Mutations in a minibinder against an ATP synthase delta/epsilon subunit

The target was the ATP synthase F1 complex delta/epsilon subunit N-terminal domain-containing protein from unclassified Candidatus Omnitrophota.

Target sequence: MAEYRPTFKIAIMTPEALLYQNEVESVFITGDLGEYELMPYHYPVLGILAQGNIIINWREVVPVKFGILKFFANDCIILVEELERIRAKKEKKEVDIVIDEDSKV

Starting binder sequence: SPEELEEKQAELFADLVKFDPDGPLPTWDELFSAARELVRKSREEGKSLSPDTQLVLVRNPDGSFRFELADQ

Structure prediction before any mutation:
Amino acid sequence: MAEYRPTFKIAIMTPEALLYQNEVESVFITGDLGEYELMPYHYPVLGILAQGNIIINWREVVPVKFGILKFFANDCIILVEELERIRAKKEKKEVDIVIDEDSKV
Amino acid sequence: SPEELEEKQAELFADLVKFDPDGPLPTWDELFSAARELVRKSREEGKSLSPDTQLVLVRNPDGSFRFELADQ
């Protein structure tokens, strides 16, 4: 049995695919519209992500061009219309080269 | 999985429509069109869309959807 650190569920999806699903300790949202952190037992949130990042467990970064986030009852659902350069949901090594805009390479 | 995807989408879509819970749910295109419009308006007017801003989804008379700020 793992240590008892509280977690909440997260799912990130497009119309075609469930891109990520896990139990996490923290999701930090950054972007043009503001910054905030979701933790277990956070109050309900309906938010919009524009040109920002989803930072999972203070470590994994998922860049998002546009998305809608709902947090309720320890369950977080993020709908993304478009991810930065990973529409085909590439392997993790491709994610490491994601560019927050159509930059230099 | 396709089943998990459909379940998660249904959960979110069902909770979004405040004023007409028995009416048709928005499509992905309708939902994101409403979200983009709200963001565009907010940036033009200088309004904030922070987490402290309560959002509601409202159905227009023509069947489309829009987001509104529930508590200004």

All structures and binding outcomes described here came from computation, and none was measured.

The K8V/E11R mutant was predicted to engage the target much more strongly than the starting binder did. Both positions lay in the first helix. K8 had rested against target A11 and M13, whereas valine lay against A11, L18 and I77, a nonpolar patch suited to an uncharged side chain. E11 had placed a negative charge near target D75. Arginine formed a salt bridge there and a backbone hydrogen bond to target K70, although it approached the positive target K9, and binder D15 lost its salt bridge to K70. Either mutation could have supplied the gain, and the double mutant became the current lead.

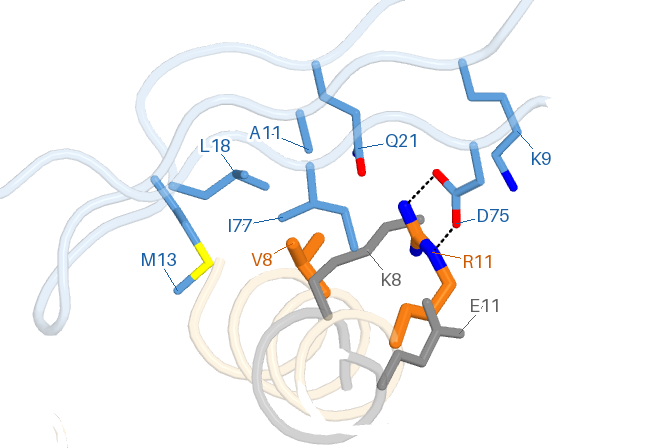
K8V and E11R beside target K9, A11, M13, L18, D75 and I77, with old side chains in gray, new ones in orange and target residues in blue. Here and below, any dashes link polar atoms that lie close in one sampled model; the discussion ignores those that don't recur across predictions.

For S48P with L55V, affinity was expected to increase over that of the current lead. The loop serine had made no lasting contact, while proline set its nonpolar ring against target L33. In the first strand, valine preserved leucine's contacts with target L46, G47 and I48, including the hydrogen bond between the backbones at L46. Nearby, binder Q54 moved from target Y43 and P44 toward V45 and L46. The new proline contact may have helped, but it was not tested alone. Both mutations were carried forward.

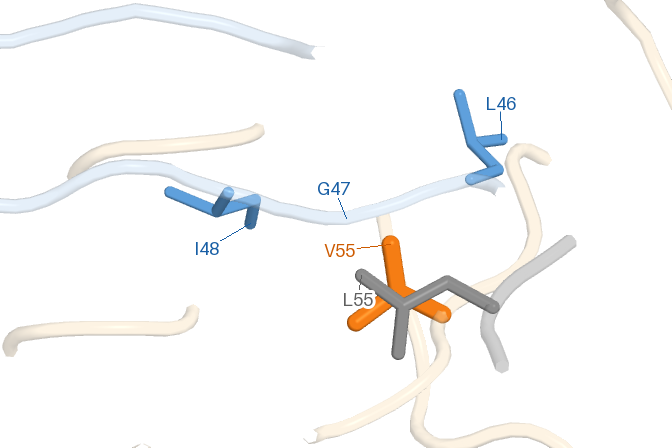
L55V beside target L46, G47 and I48.

With A14K and F32L, modelled binding came out about equal to that of the current lead. Loop position 14 kept its backbone hydrogen bond to target K70. In the second helix, leucine still reached target F66, L79 and E81, but not P15 and V80, which phenylalanine had also covered. The smaller hydrophobic residue appeared tolerable in this setting, and the lead was unchanged.

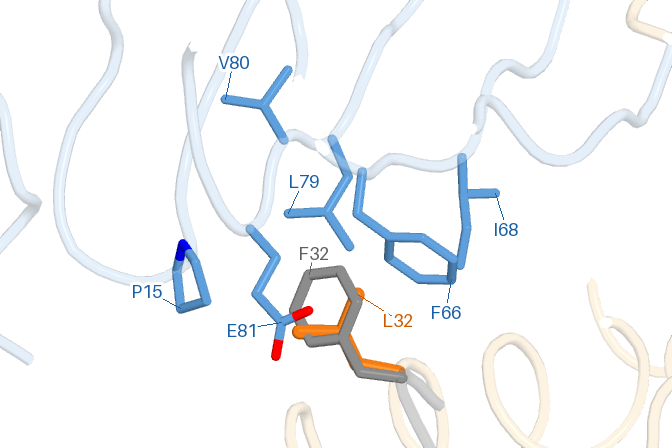
F32L among target P15, F66, I68, L79, V80 and E81.

In the L31A/F32L mutant, predicted recognition of the target was far poorer than in the current lead. L31, in the second helix, had lain against target I68, which alanine only grazed. Leucine at 32 now retained only target F66. Since F32L had been tolerated alongside A14K, the likely cause was the shortening at 31, alone or through the combined loss of bulk at adjacent positions. The mutant was set aside.

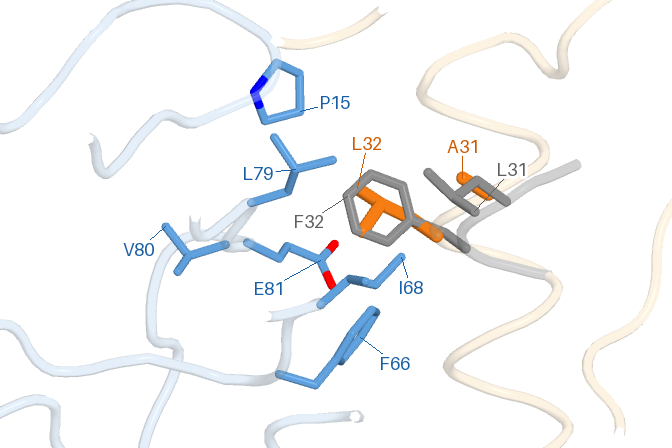
L31A and F32L near target P15, F66, I68 and L79.

Following L31K, A35Q, P48L and F67Y, the target was predicted to be bound far worse than by the current lead. Binder L31 had touched target I68, and A35 had fitted against target I48, F66 and I68. Binder P48 had met target L33, while F67, in the second strand, had covered target L46, I48 and I68. The mutant could not be placed reliably, so its contacts were unknown. Charged and polar groups facing a hydrophobic surface were a plausible cause, and none of the mutations was kept.

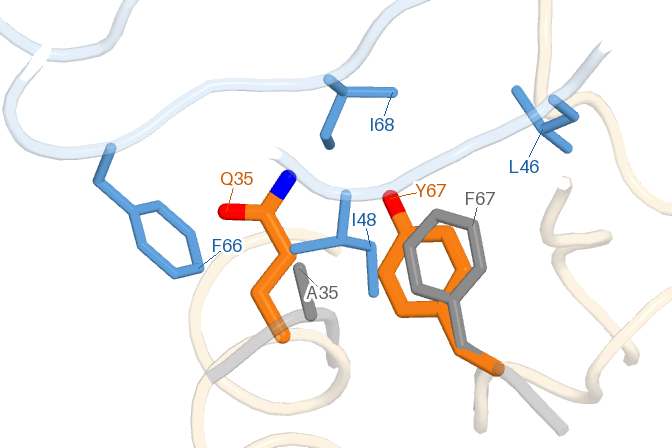
A35Q and F67Y near target L46, I48, F66 and I68, with the mutant laid onto the earlier design's pose.

The model output for L31F with F32I was greatly impaired binding relative to the current lead. The ring at 31 reached beyond target I68 to I48 and G67, but isoleucine at 32 held only target F66, giving up P15, L79, V80 and E81. The binder shifted on the target, and its V8 left target A11 and L18. Moving the aromatic ring along the helix apparently did not reproduce the old fit, and the lead stood.

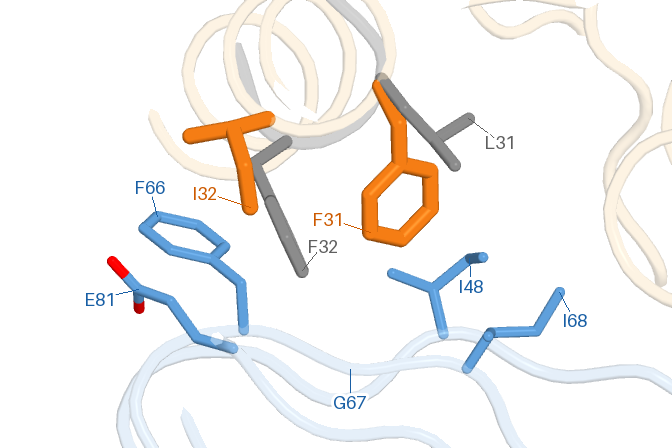
L31F and F32I near target I48, F66, G67, I68 and E81, with the old binder laid onto the new pose.

The E3S/E4P/L12F/W28A mutant was computed to engage the target more strongly than the current lead did. In the first helix, phenylalanine at 12 kept leucine's contacts with target K70, I77 and L79 and added M13 and I68. In the second helix, W28 had covered target M13, P15 and L79, whereas alanine touched only P15. The new ring may thus have taken over surface that tryptophan vacated, although the individual effects were not separated. Position 3 made no steady contact before or after, and position 4 remained marginal. This mutant became the current lead.

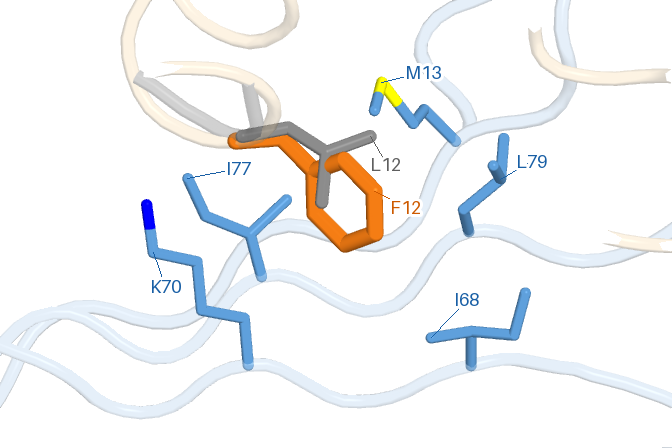
L12F among target M13, I68, K70, I77 and L79.

For P51Y with F67I, affinity was expected to fall below that of the current lead. The loop proline had nestled against target I29, T30 and the stretch from L33 to Y36. Tyrosine kept I29 and Y36, reached target L38 and hydrogen-bonded to target H42, but left the rest. Isoleucine at 67 lost the ring's hold on target L46, I48 and I68. The new interactions seemingly did not repay the lost packing, and neither mutation was adopted.

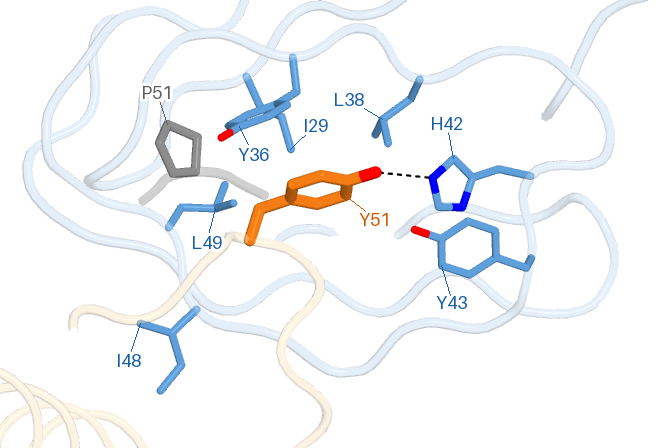
P51Y beside target I29, Y36, L38 and H42.

With L16W and R36L, computed binding came out much weaker than for the current lead. Tryptophan at loop position 16 kept leucine's contact with target L46 and added K70. R36, in the second helix, had lain against target F66 and formed a salt bridge with E81, and leucine did neither. That loss offered the more visible explanation, though a cost from the bulky tryptophan could not be excluded. The lead was retained.

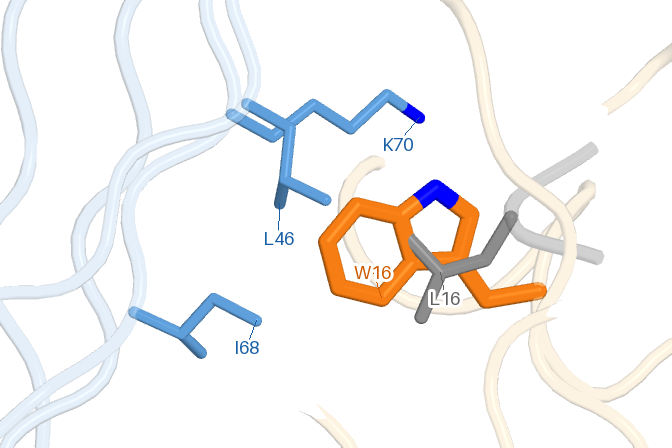
L16W beside target L46, I68 and K70.

In the L16E/L57V mutant, modelled recognition was far poorer than in the current lead. Glutamate at 16 left target L46 for F72, and binder F32 lost target P15 and F66. Position 57, in the first strand, only brushed target L46 with either side chain. A carboxylate was probably a poor substitute for leucine at a nonpolar contact, and the pair was discarded.

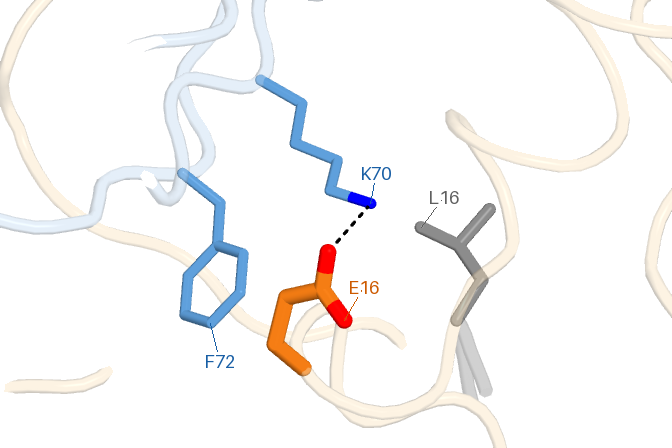
L16E near target K70 and F72, with the old binder laid onto the new pose.

Following F12I and Q54L, the target was predicted to be bound much less well than by the current lead. Isoleucine at 12 retained target I77 and L79 but lost M13, I68 and K70, along with the backbone hydrogen bond. Loop residue Q54 had hydrogen-bonded to target Y43 and touched V45, whereas leucine, lacking the amide, found no stable partner. Both losses could have mattered, and neither mutation was kept.

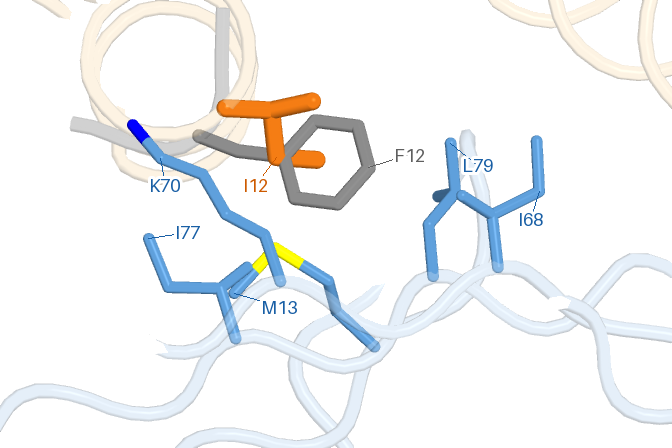
F12I among target M13, I68, K70, I77 and L79.

For A14M, F32L, P51G and L57I together, the model returned greatly impaired binding compared with the current lead. Position 14 lost its backbone hydrogen bond to target K70, and position 32 lost target I68 and E81. Glycine at 51 replaced proline's broad packing with just a backbone hydrogen bond to target Y36, and may have loosened the loop. Isoleucine at 57 made firmer contact with target L46, but the accumulated losses presumably outweighed it. The lead did not change.

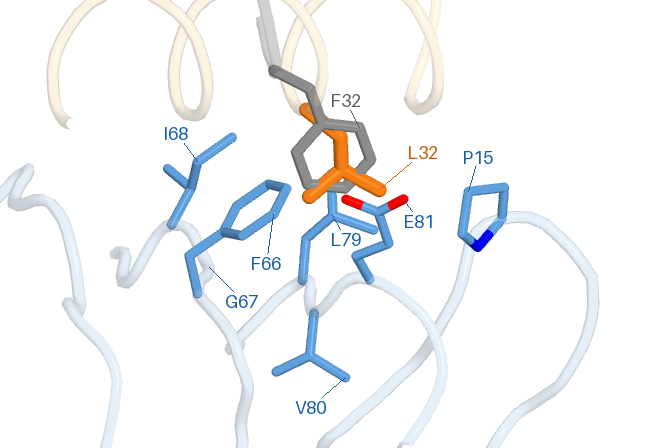
F32L near target P15, F66, I68, L79, V80 and E81.

The L31I/A35V mutant was predicted to engage the target far less strongly than the current lead did. Position 31 moved from target I68 to L79, while valine at 35 met the same target I48, F66 and I68 as alanine had. Farther away, binder P48 lost target L33 and binder Q54 lost its bond to target Y43. These modest changes did not fully explain so large a drop. Side chains branched at the beta carbon may have suited this closely packed helix poorly, and both were rejected.

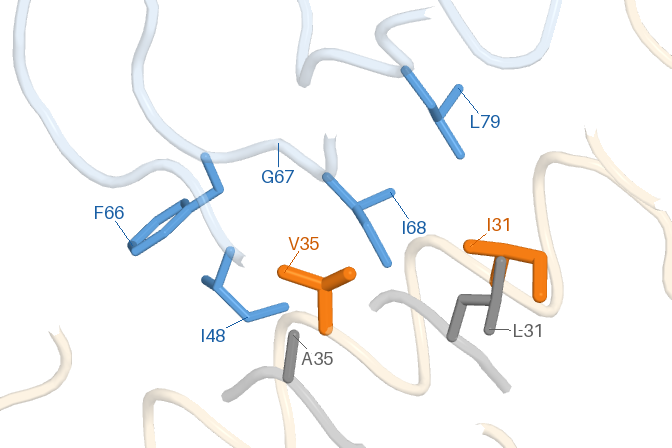
L31I and A35V beside target I48, F66, I68 and L79.

For R36L with L38A, affinity was expected to decrease sharply from that of the current lead. Leucine at 36 kept target F66 this time, but again could not pair with E81. Binder position 38, also in the second helix, only skimmed target I48 before and after. The missing salt bridge was common to both R36L mutants, which suggested that it mattered, although neither isolated the mutation. The pair was dropped.

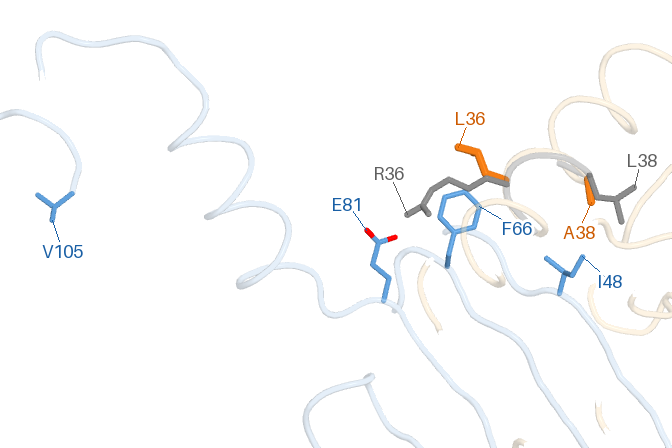
R36L and L38A near target I48, F66 and E81.

With V8I and L38F, predicted binding came out about level with the current lead. Isoleucine at 8 kept target A11, L18 and I77 and lost M13, while phenylalanine at 38 turned a glancing contact with target I48 into a fuller one. Both preserved the nonpolar character of their sites, and their effects may have been small or offsetting. The lead stayed as it was.

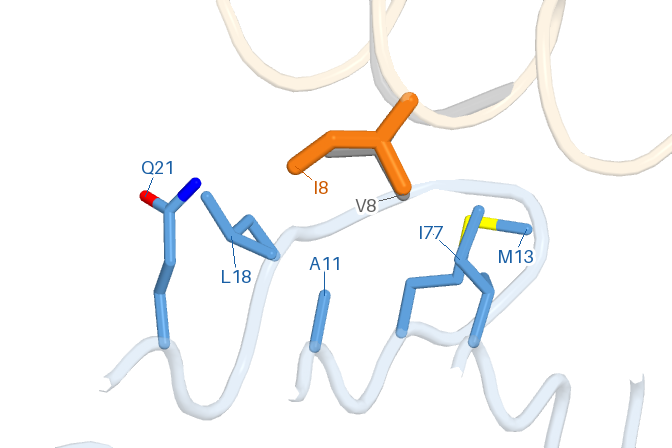
V8I among target A11, M13, L18 and I77.

In the R11Q/F12R/F13Y/Q54M mutant, computed recognition was much poorer than in the current lead. Glutamine at 11 lost both the salt bridge to target D75 and the backbone bond to K70. Arginine at 12 took over D75, but approached target K9 and abandoned I68, K70 and L79. Tyrosine at 13, in the first helix, lay against target M13 and L79, where phenylalanine had only grazed L79. Methionine at 54 kept target V45 without the bond to Y43. Relocating the salt bridge apparently could not offset these losses, and the mutant was set aside.

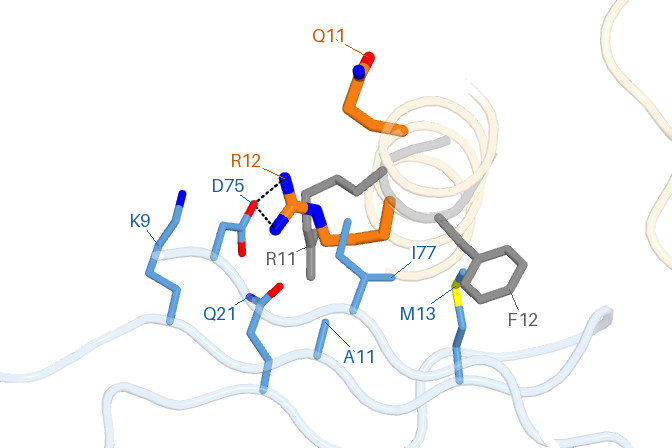
R11Q and F12R near target K9, A11, M13, D75 and I77, with the old binder laid onto the new pose.

Following L31H and L49E, the target was expected to be bound far worse than by the current lead. Binder L31 had rested on target I68, and loop residue L49 had lightly touched target L33 and I48. No dependable arrangement of the complex emerged, so the new contacts could not be read. Both mutations put polar groups near nonpolar surface, and the result agreed with the earlier losses whenever L31 was replaced. Neither was retained.

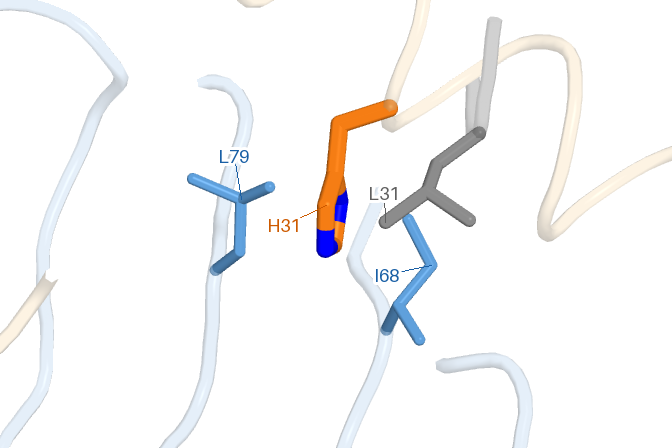
L31H near target I68 and L79.

The model output for L16A with T53V was impaired binding relative to the current lead. Alanine at 16 no longer reached target L46, and binder F67 lost that contact too. Loop position 53 remained at the fringe of target L46 and G47. Reduced cover of L46 was the likeliest explanation, and the lead was kept.

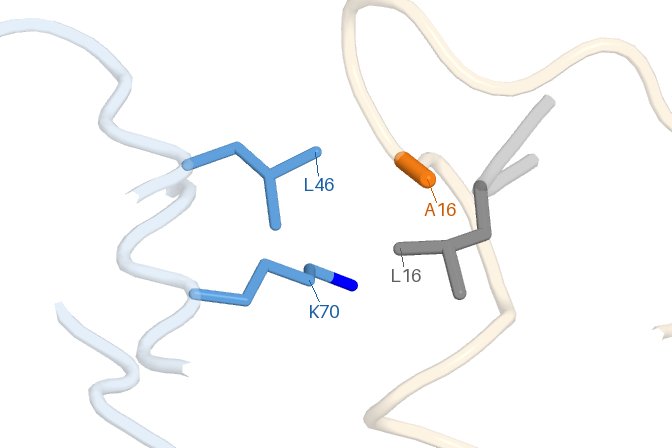
L16A beside target L46 and K70.

The F32L/S50N mutant was predicted to engage the target less strongly than the current lead did. Leucine at 32 kept target P15, L79, V80 and E81 but lost F66 and I68, and binder L31 also left I68. Loop position 50 touched target L33 as either serine or asparagine. Thinner packing along the second helix may have been responsible, but F32L had been tolerated with A14K in an earlier lead, so the changed background or S50N could have contributed. The mutations were not adopted.

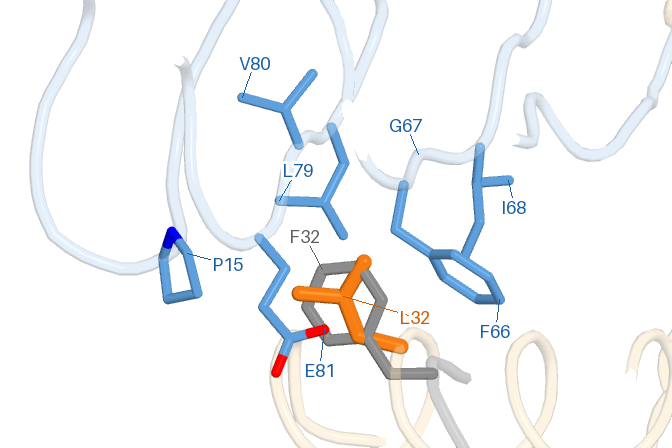
F32L beside target P15, F66, I68, L79, V80 and E81.

The best design overall carried E3S, E4P, K8V, E11R, L12F, W28A, S48P and L55V. It was predicted to bind far more strongly than the starting binder, and its interface was modelled with confidence.

Final binder sequence: SPSPLEEVQARFFADLVKFDPDGPLPTADELFSAARELVRKSREEGKPLSPDTQVVLVRNPDGSFRFELADQ

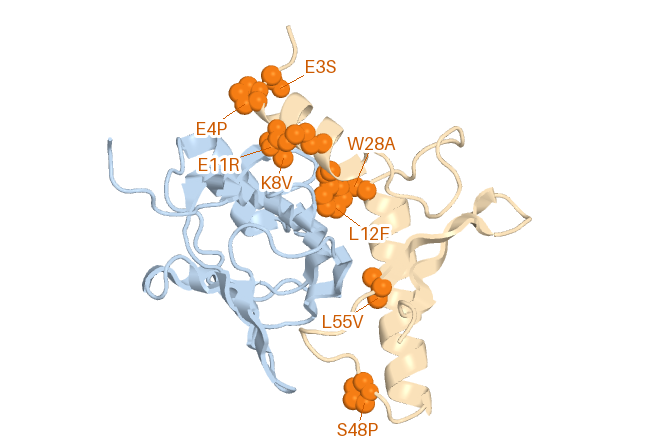
The final complex, with the target in pale blue, the binder in pale orange and side chains that differ from the start as orange spheres.

The predictions favored a binder that covered the hydrophobic face of the target's strands with well-fitted nonpolar side chains, although each preference was inferred from mutations made in groups. In the first helix, this meant valine or isoleucine at 8 against target A11, L18 and I77, and phenylalanine at 12, accompanied by a small residue at 28, against target M13, I68 and L79. In the second helix, it meant leucine at 31, phenylalanine at 32 and alanine at 35 around target F66 and I68. Binder L16, V55 and F67 covered target L46, with V55 also bonding to its backbone, and prolines at 48 and 51 met the surface around target L33.

Around this core, the predictions favored arginines at 11 and 36 opposite target D75 and E81, glutamine at 54 for target Y43, and backbone hydrogen bonds to target K70. They disfavored mutants that placed an acid near target D75, put charged or polar residues on the hydrophobic face, or replaced binder L16, L31, A35 or P51. They also ran against giving up the aromatic rings at binder positions 12 and 67 and, in most settings, at 32.